Scientist: An aspartate stands out at this site, a charged side chain beside a proline in the target's N-terminal loop. The target is a DUF1653 domain-containing protein from Rhodoferax, and the binder is a 94-residue minibinder.

Target sequence: MPPIPLNPDQCKPGVQLRHYKGGLYTVVGTCLIEATLELGVLYKPLQGDKQDTVWMRPLADMQEMVSTENGTVPRFVVIAEAE

Starting binder: SKREFRKLVKRVLSKKSRKKFGKLFEIVAEAVETSSKKAKRKLRRELAKLFKKYSLEDKVIFIAFLKQLARMLGGGVGNIRRIYAELARSLLPH

Folding the sequences together gives this model.
């Protein structure tokens, strides 16, 4: 059964994510994307320092299913909820 | 179906979000179940009226939930797609 992509309730500071290629990240927060009025997710490398670049992707992009040699999986999945 | 939609809402949304958006999701569930075009139009107008009362942030979040729920339902999602497209257009200036 394919994993469920992250949902808007899971876009909270401290939530941990895995990119389908293996990268680990933590959610910093969310924003509204002015041009499209979509939810944007702000994230950075899980073990980065204070000077790490904060990246942004539309939530819909992070929820896209990606075809891999091992099947179709979400681009990002939640691996830990915020405590 | 209405039952399947409600099941997904409970599976995906937190308790807090289900409380915040509950009335909106119930209108969507009714609109998905109803076969009458006249009844669907009435329900969509009721949805738009209630939707206007939410903050901009909550409006965007609700639309994001609808998009995700539509993808999870698979077939028969046209009604839901029409709904969130209409709501998204209402957010655009002019």
């Amino acid at each position: 059964m394919p994993p469920i992509p992250l949902n808007p309730d899971q876009c909270k500071p401290g939530v941990q994510l895995r990119h389908y290629k293996g990268g680990l990240y933590t959610v910093v927060g969310t924003c509204l994307i002015e041009a499209t009025l979509e939810l944007g997710v702000l994230y950075k490398p899980l073990q980065g320092d204070k000077q790490d670049t904060v990246w942004m992707r539309p939530l819909a992009d992070m929820q896209e299913m990606v075809s891999t040699e091992n099947g179709t999986v979400p681009r990002f999945v939640v691996i830990a909820e915020a405590e | 179906s209405k039952r399947e939609f409600r099941k997904l809402v409970k599976r995906v949304l937190s308790k807090k979000s289900r409380k915040k958006f509950g009335k909106l999701f119930e209108i969507v569930a009714e609109a998905v179940e109803t076969s009458s075009k006249k009844a669907k139009r009435k329900l969509r107008r009721e949805l738009a009226k209630l939707f206007k009362k939410y903050s901009l942030e909550d409006k965007v979040i609700f639309i994001a939930f609808l998009k995700q729920l539509a993808r999870m339902l698979g077939g028969g999602v046209g009604n839901i797609r029409r709904i969130y497209a209409e709501l998204a257009r209402s957010l655009l200036p002019h």

How do they meet?

Colleague: All the structures and outcomes are computed, and none has been checked by experiment. That aspartate, D9, hydrogen-bonds with the binder's S14 and S17. The binder's fourth helix runs across the site, with L56 and V60 against the target's strands, F65 and M72 against its N-terminal loop, and Q68 and R71 reaching the target's helical residue Q63.

Scientist: Taking that as the working design, what happens with S14T, L56I and F65S in the binder?

Colleague: Predicted affinity is lower, so the working design stays. The pose shifts, I56 loses the contact with target L32, and the small S65 only grazes target P8, where phenylalanine covered P8 and D9. T14 still hydrogen-bonds to D9 but loses the backbone bond. Any of these losses could contribute.

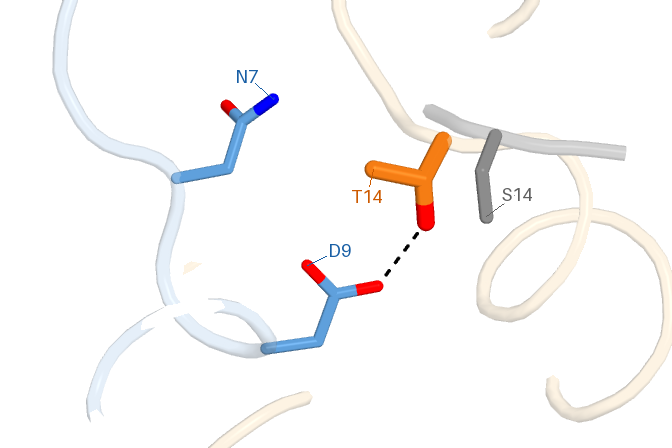
S14T near target N7 and D9, with the old binder laid onto the new pose, the old side chain gray, the new one orange and target residues blue. Throughout, dashed lines are the polar contacts of just the one model drawn; the text counts only contacts that most of the models share.

Scientist: What about E57W, A64L and Q68L, all in the fourth helix?

Colleague: That design comes out behind in the prediction and is dropped. It has no reliable placement, so its contacts are unknown. Q68 was hydrogen-bonded to the target's P5 backbone and Q63, which a leucine side chain cannot do. Larger residues at 57 and 64, previously in light contact with the target, might also crowd the interface.

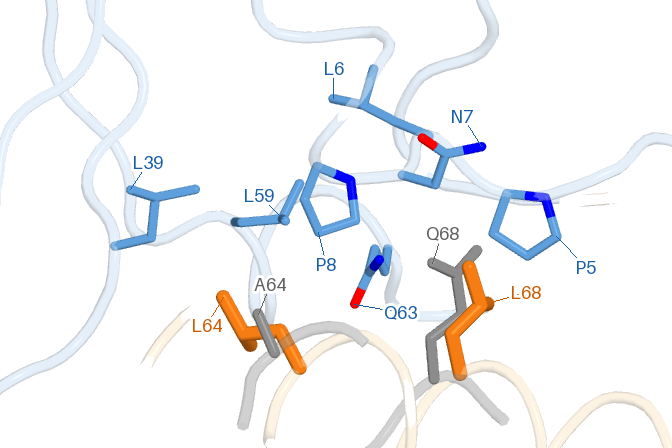
Q68L and A64L with target P5, L6, N7, P8, L39, L59 and Q63.

Scientist: And V32I with F65I?

Colleague: The predicted effect is strongly negative, and neither is kept. The binder's V32, in the second helix, had no lasting target contact, whereas F65 lay against target P8 and D9. A branched isoleucine may be a poor replacement for that flat ring, but the pose is uncertain and both residues change together.

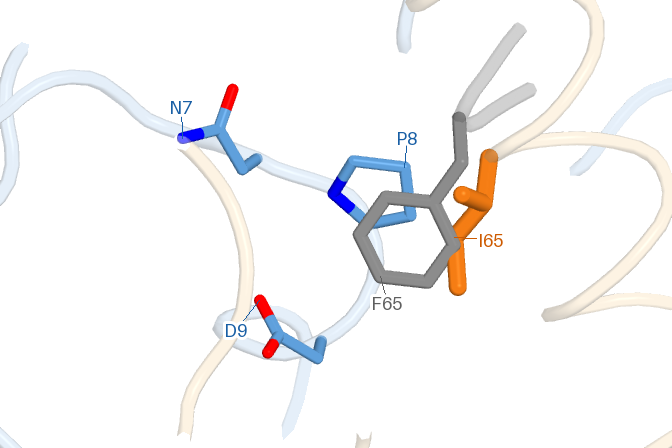
F65I beside target N7, P8 and D9.

Scientist: How does R11A with F65Y fare?

Colleague: It is expected to be a much weaker binder, so it is set aside. Again no dependable pose emerges. Alanine removes the long side chain that rested on target I4, and tyrosine adds a hydroxyl to the ring beside P8 and D9. Either could be responsible.

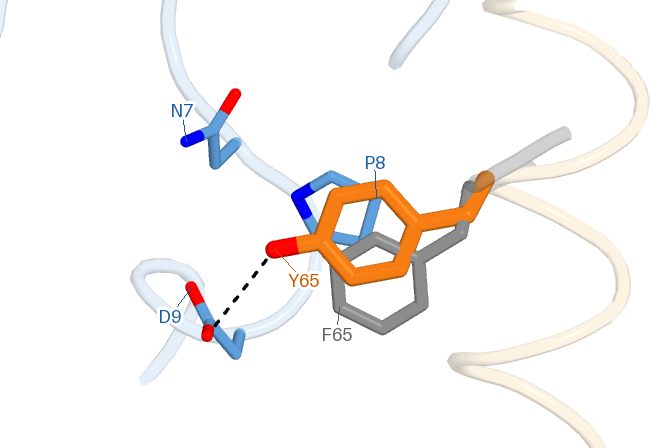
F65Y beside target N7, P8 and D9.

Scientist: Suppose the only substitution is R11L, in the first helix.

Colleague: Predicted affinity is higher, and this becomes the working design. Leucine sits against target I4, as arginine did. A nonpolar side chain plausibly suits an isoleucine neighbor, though the contact partner itself is unchanged.

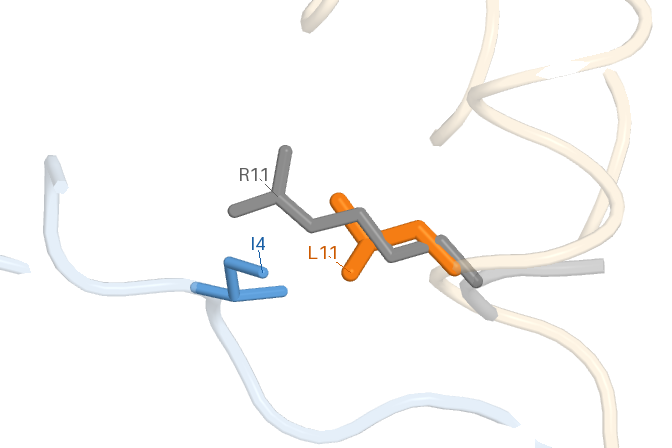
R11L next to target I4.

Scientist: From there, what do L11R and R81V do?

Colleague: The pair comes out ahead in the prediction, and both carry forward. The restored R11 only brushes target M1 and I4, and position 81, in the fifth helix, has no lasting target contact before or after. However, the binder's R89 gains a hydrogen bond to the target's T36 backbone. This design differs from the start only by R81V, so that substitution helps in the prediction, perhaps by changing how its helix sits.

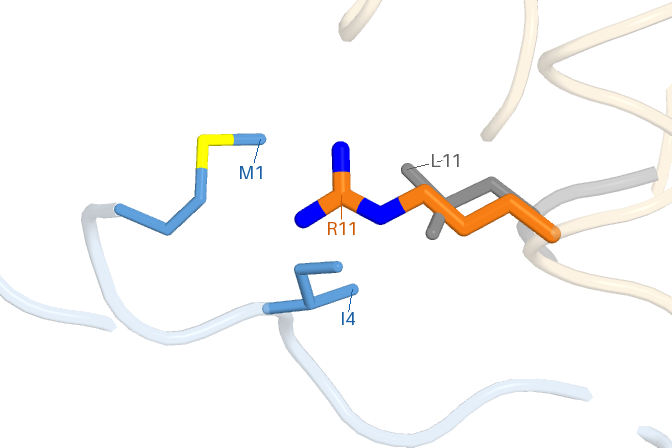
L11R with target M1 and I4.

Scientist: What comes of L13A, Y84F and P93I?

Colleague: The predicted effect is positive, and all three enter the working design. The contacts don't readily explain it. Loop position 13 skims target D9 either way, 84 stays off the interface, and I93 gives up proline's contact with target L37. The binder's R11 now lies against target M1, while V12 and F65 lose packing with target N7. No single substitution can be credited.

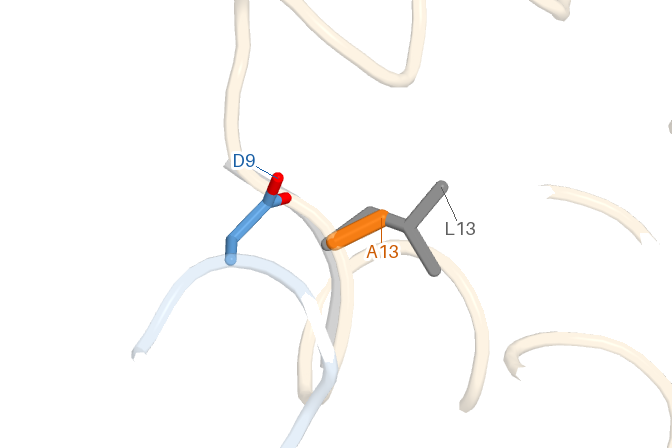
L13A near target D9.

Scientist: How about V60Y in the fourth helix?

Colleague: The result is expected to be a weaker binder, so valine stays. Valine nestles against L32, E38 and L39 on the target's strands. Tyrosine keeps L32 and E38 but trades L39 for L37. Even with new packing by the binder's A64, R89 and I93, the spot seems better suited to a compact side chain.

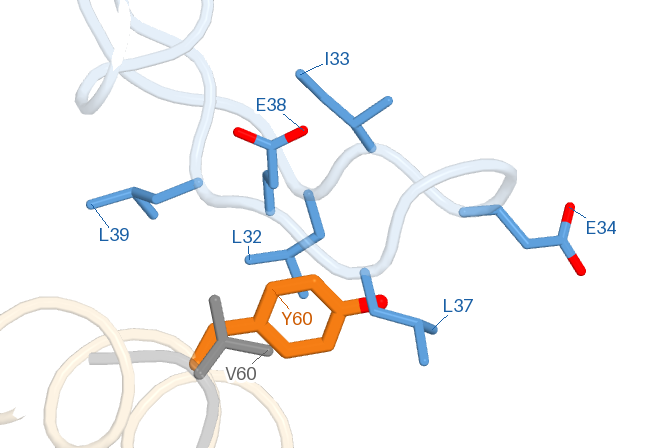
V60Y among target L32, I33, E34, L37, E38 and L39.

Scientist: And A39E, in the binder's third helix?

Colleague: Predicted affinity is about the same, and the working design keeps alanine. Neither residue holds a contact with the target, which may be why the added charge is tolerated. The binder's R11 loses its contact with target M1 at no evident cost.

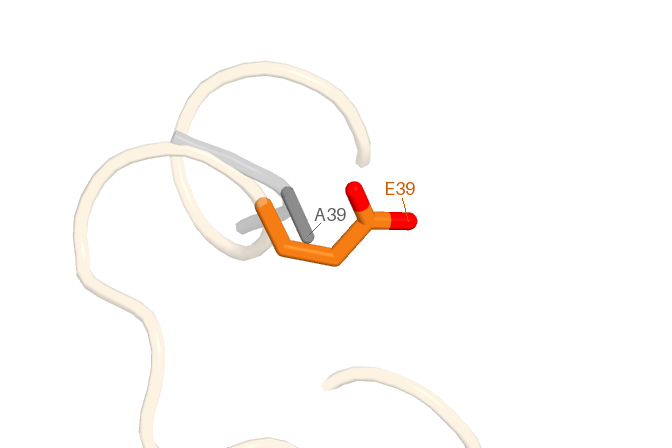
A39E, with no target residue close enough to draw.

Scientist: What does G74S do in the loop after the fourth helix?

Colleague: The predicted effect is neutral, and it isn't adopted. Neither glycine nor serine engages the target, and the loop apparently accommodates a small side chain.

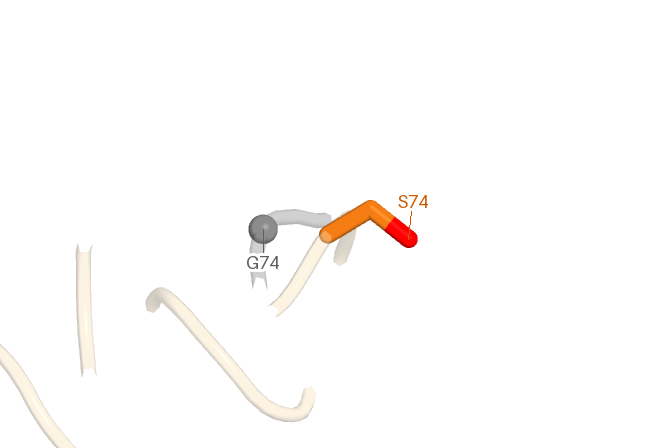
G74S, with no target residue near enough to show.

Scientist: What if V12E, K67L and Q68L come together?

Colleague: That design falls far behind in the prediction and is discarded. Its placement is too uncertain to read contacts from. Previously, V12 made a backbone hydrogen bond with target N7, K67 formed a salt bridge with target E38, and Q68 bonded to target P5 and Q63. Leucine side chains can supply neither the charge nor the hydrogen bonds, though the blame can't be divided.

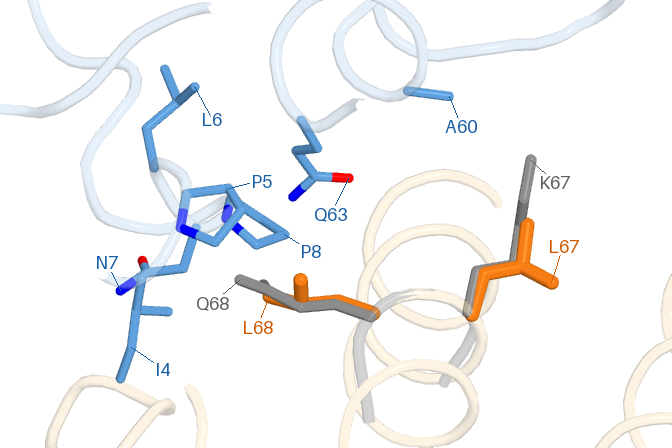
Q68L and K67L laid onto the earlier design's pose, with target I4, P5, L6, N7, P8, A60 and Q63.

Scientist: And Q68D alone?

Colleague: Predicted affinity is much lower, so glutamine remains. Aspartate keeps the hydrogen bond to target Q63 but loses the one to the P5 backbone, along with the packing against N7. It is shorter and charged, and has no amide to donate a hydrogen bond. The position seems to need both glutamine's reach and its chemistry to link the target's loop and helix.

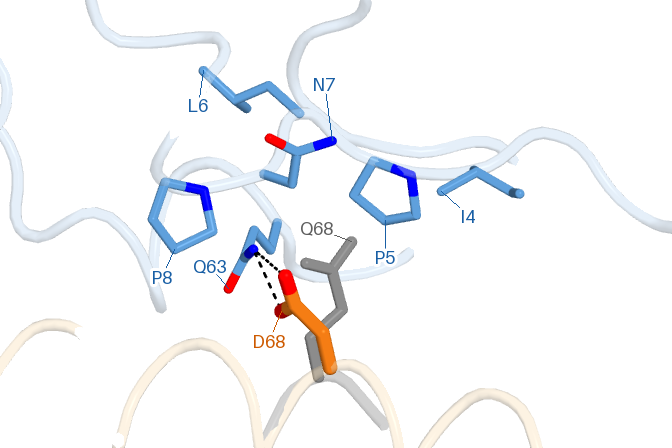
Q68D with target I4, P5, L6, N7, P8 and Q63.

Scientist: What about F21Y in the second helix with G76P in the fifth?

Colleague: Their predicted effect is negative, and both are left out. Neither position contacts the target steadily, yet the binder's R11 loses target M1 and its M72 loses target I4. An added hydroxyl or a rigid proline may disturb the fold that positions those side chains.

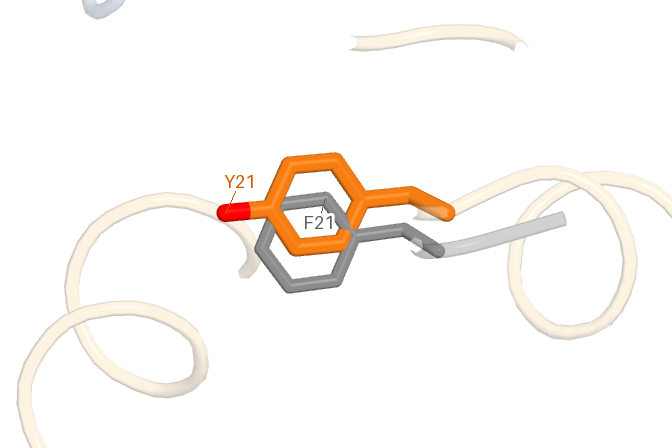
F21Y, with no target residue within drawing range.

Scientist: How do F65H, R71E and L92I turn out?

Colleague: They give what is expected to be a weaker binder, and the working design stands. H65 stays against target P8 and adds a hydrogen bond to D9, while I92 keeps leucine's contact with target L37. But E71 loses arginine's hydrogen bond to target Q63, and the binder's Q68 loses its own as well. Those losses may outweigh the new bond, although histidine's separate effect is unknown.

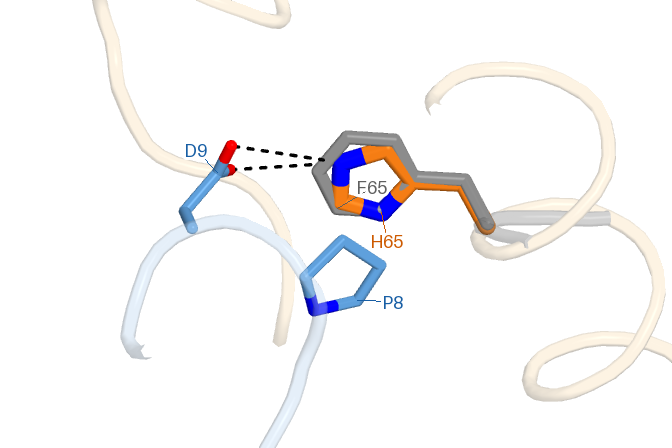
F65H with target P8 and D9.

Scientist: And S17A, in the second helix?

Colleague: The predicted effect is sharply negative, so serine is retained. Its hydroxyl hydrogen-bonds to target D9, whereas alanine makes only glancing contact. Removing that hydroxyl is the sole change, which suggests that the carboxylate needs a polar partner here. New packing between binder A64 and target P8 doesn't make up for it.

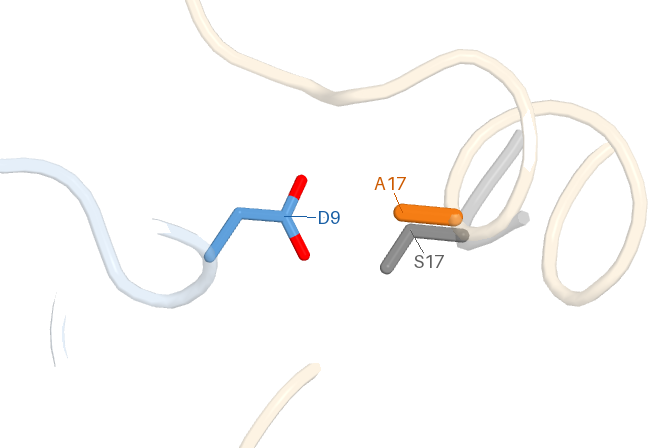
S17A beside target D9.

Scientist: What happens with R11E, M72F and L92I?

Colleague: This combination comes out behind in the prediction and isn't taken up. Arginine lay against target M1 and I4, but the shorter, acidic E11 only skims them and N7. F72 keeps methionine's contact with I4 and adds M1, and I92 still meets target L37. Thinner packing at 11 is a possible cause, but it isn't isolated.

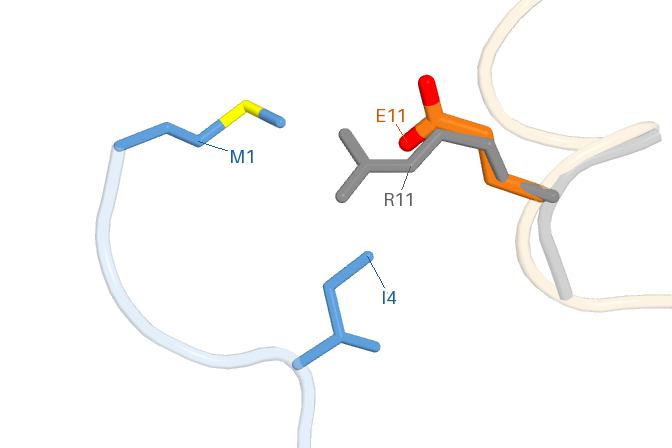
R11E with target M1 and I4.

Scientist: What about R11F, S14K and Q68N?

Colleague: Predicted affinity is far lower, and none carries forward. F11 keeps target I4 but loses M1. K14 retains the backbone bond to target D9, but loses serine's other hydrogen bond and puts a positive charge near target K12. N68 has glutamine's amide on a shorter arm, and loses the bonds to target P5 and Q63. That fits a need for reach at 68, though the other substitutions may contribute.

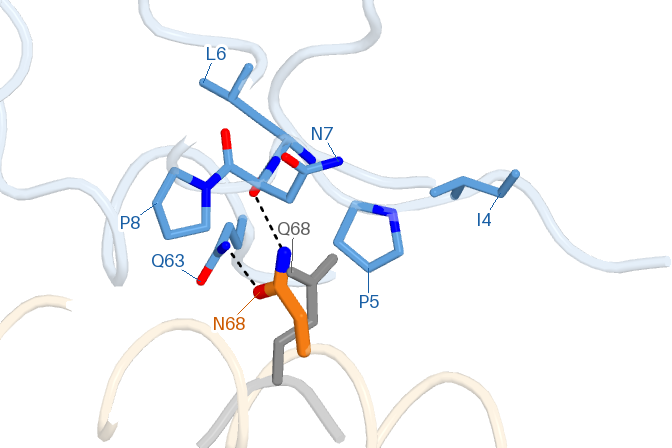
Q68N with target I4, P5, L6, N7, P8 and Q63.

Scientist: And Y54L with L56I?

Colleague: The prediction shows essentially no change, so the working design is left as it is. Loop position 54 stays off the interface, and I56 rests against target L32 as leucine did. Isoleucine can apparently fill this role, so its lost contact alongside S14T and F65S may have reflected that design's shifted pose.

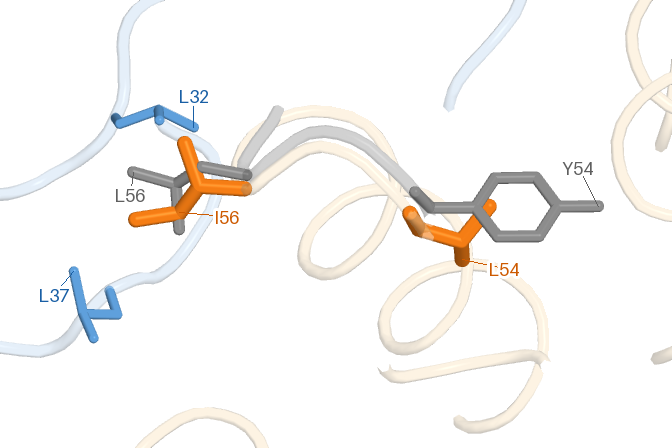
L56I and Y54L with target L32 and L37.

Scientist: Which design is best overall?

Colleague: The one carrying L13A, R81V, Y84F and P93I. It comes out far ahead of the start in the prediction, with a confidently modelled interface, although none of those new side chains holds a steady target contact.

Final binder: SKREFRKLVKRVASKKSRKKFGKLFEIVAEAVETSSKKAKRKLRRELAKLFKKYSLEDKVIFIAFLKQLARMLGGGVGNIVRIFAELARSLLIH

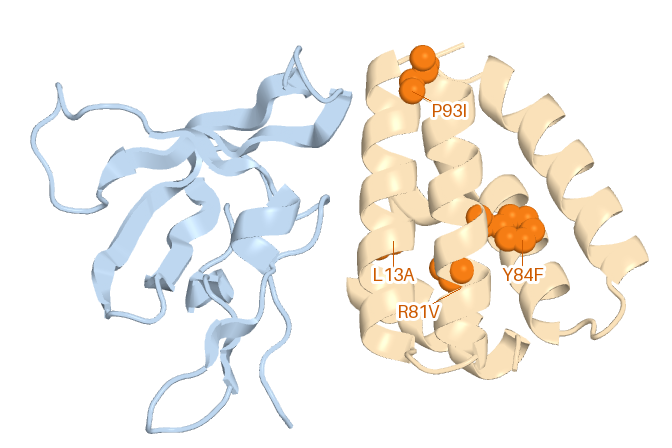
The final complex, with the target pale blue, the binder pale orange and side chains that differ from the start as orange spheres.

Scientist: So what does this target want from a binder?

Colleague: The predictions most clearly favor serine at binder position 17 to hydrogen-bond with target D9, and glutamine at 68 to span the target's P5 backbone and Q63. They also prefer compact valine at 60 against the strands. Evidence from combined substitutions supports keeping S14 at D9, F65 over P8 and D9, K67 opposite E38 and R71 at Q63.

Around that core, the modelled interface uses arginine or leucine at 11 and methionine at 72 against target I4, the backbone of V12 at N7, aliphatic side chains at 56 and 92 against L32 and L37, and R89 at the T36 backbone. The predictions argue against removing the hydroxyl at 17, shortening 68 or making it nonpolar, and putting a bulky ring at 60. Positions off the interface deserve attention too, since substitutions there can move predicted affinity in either direction.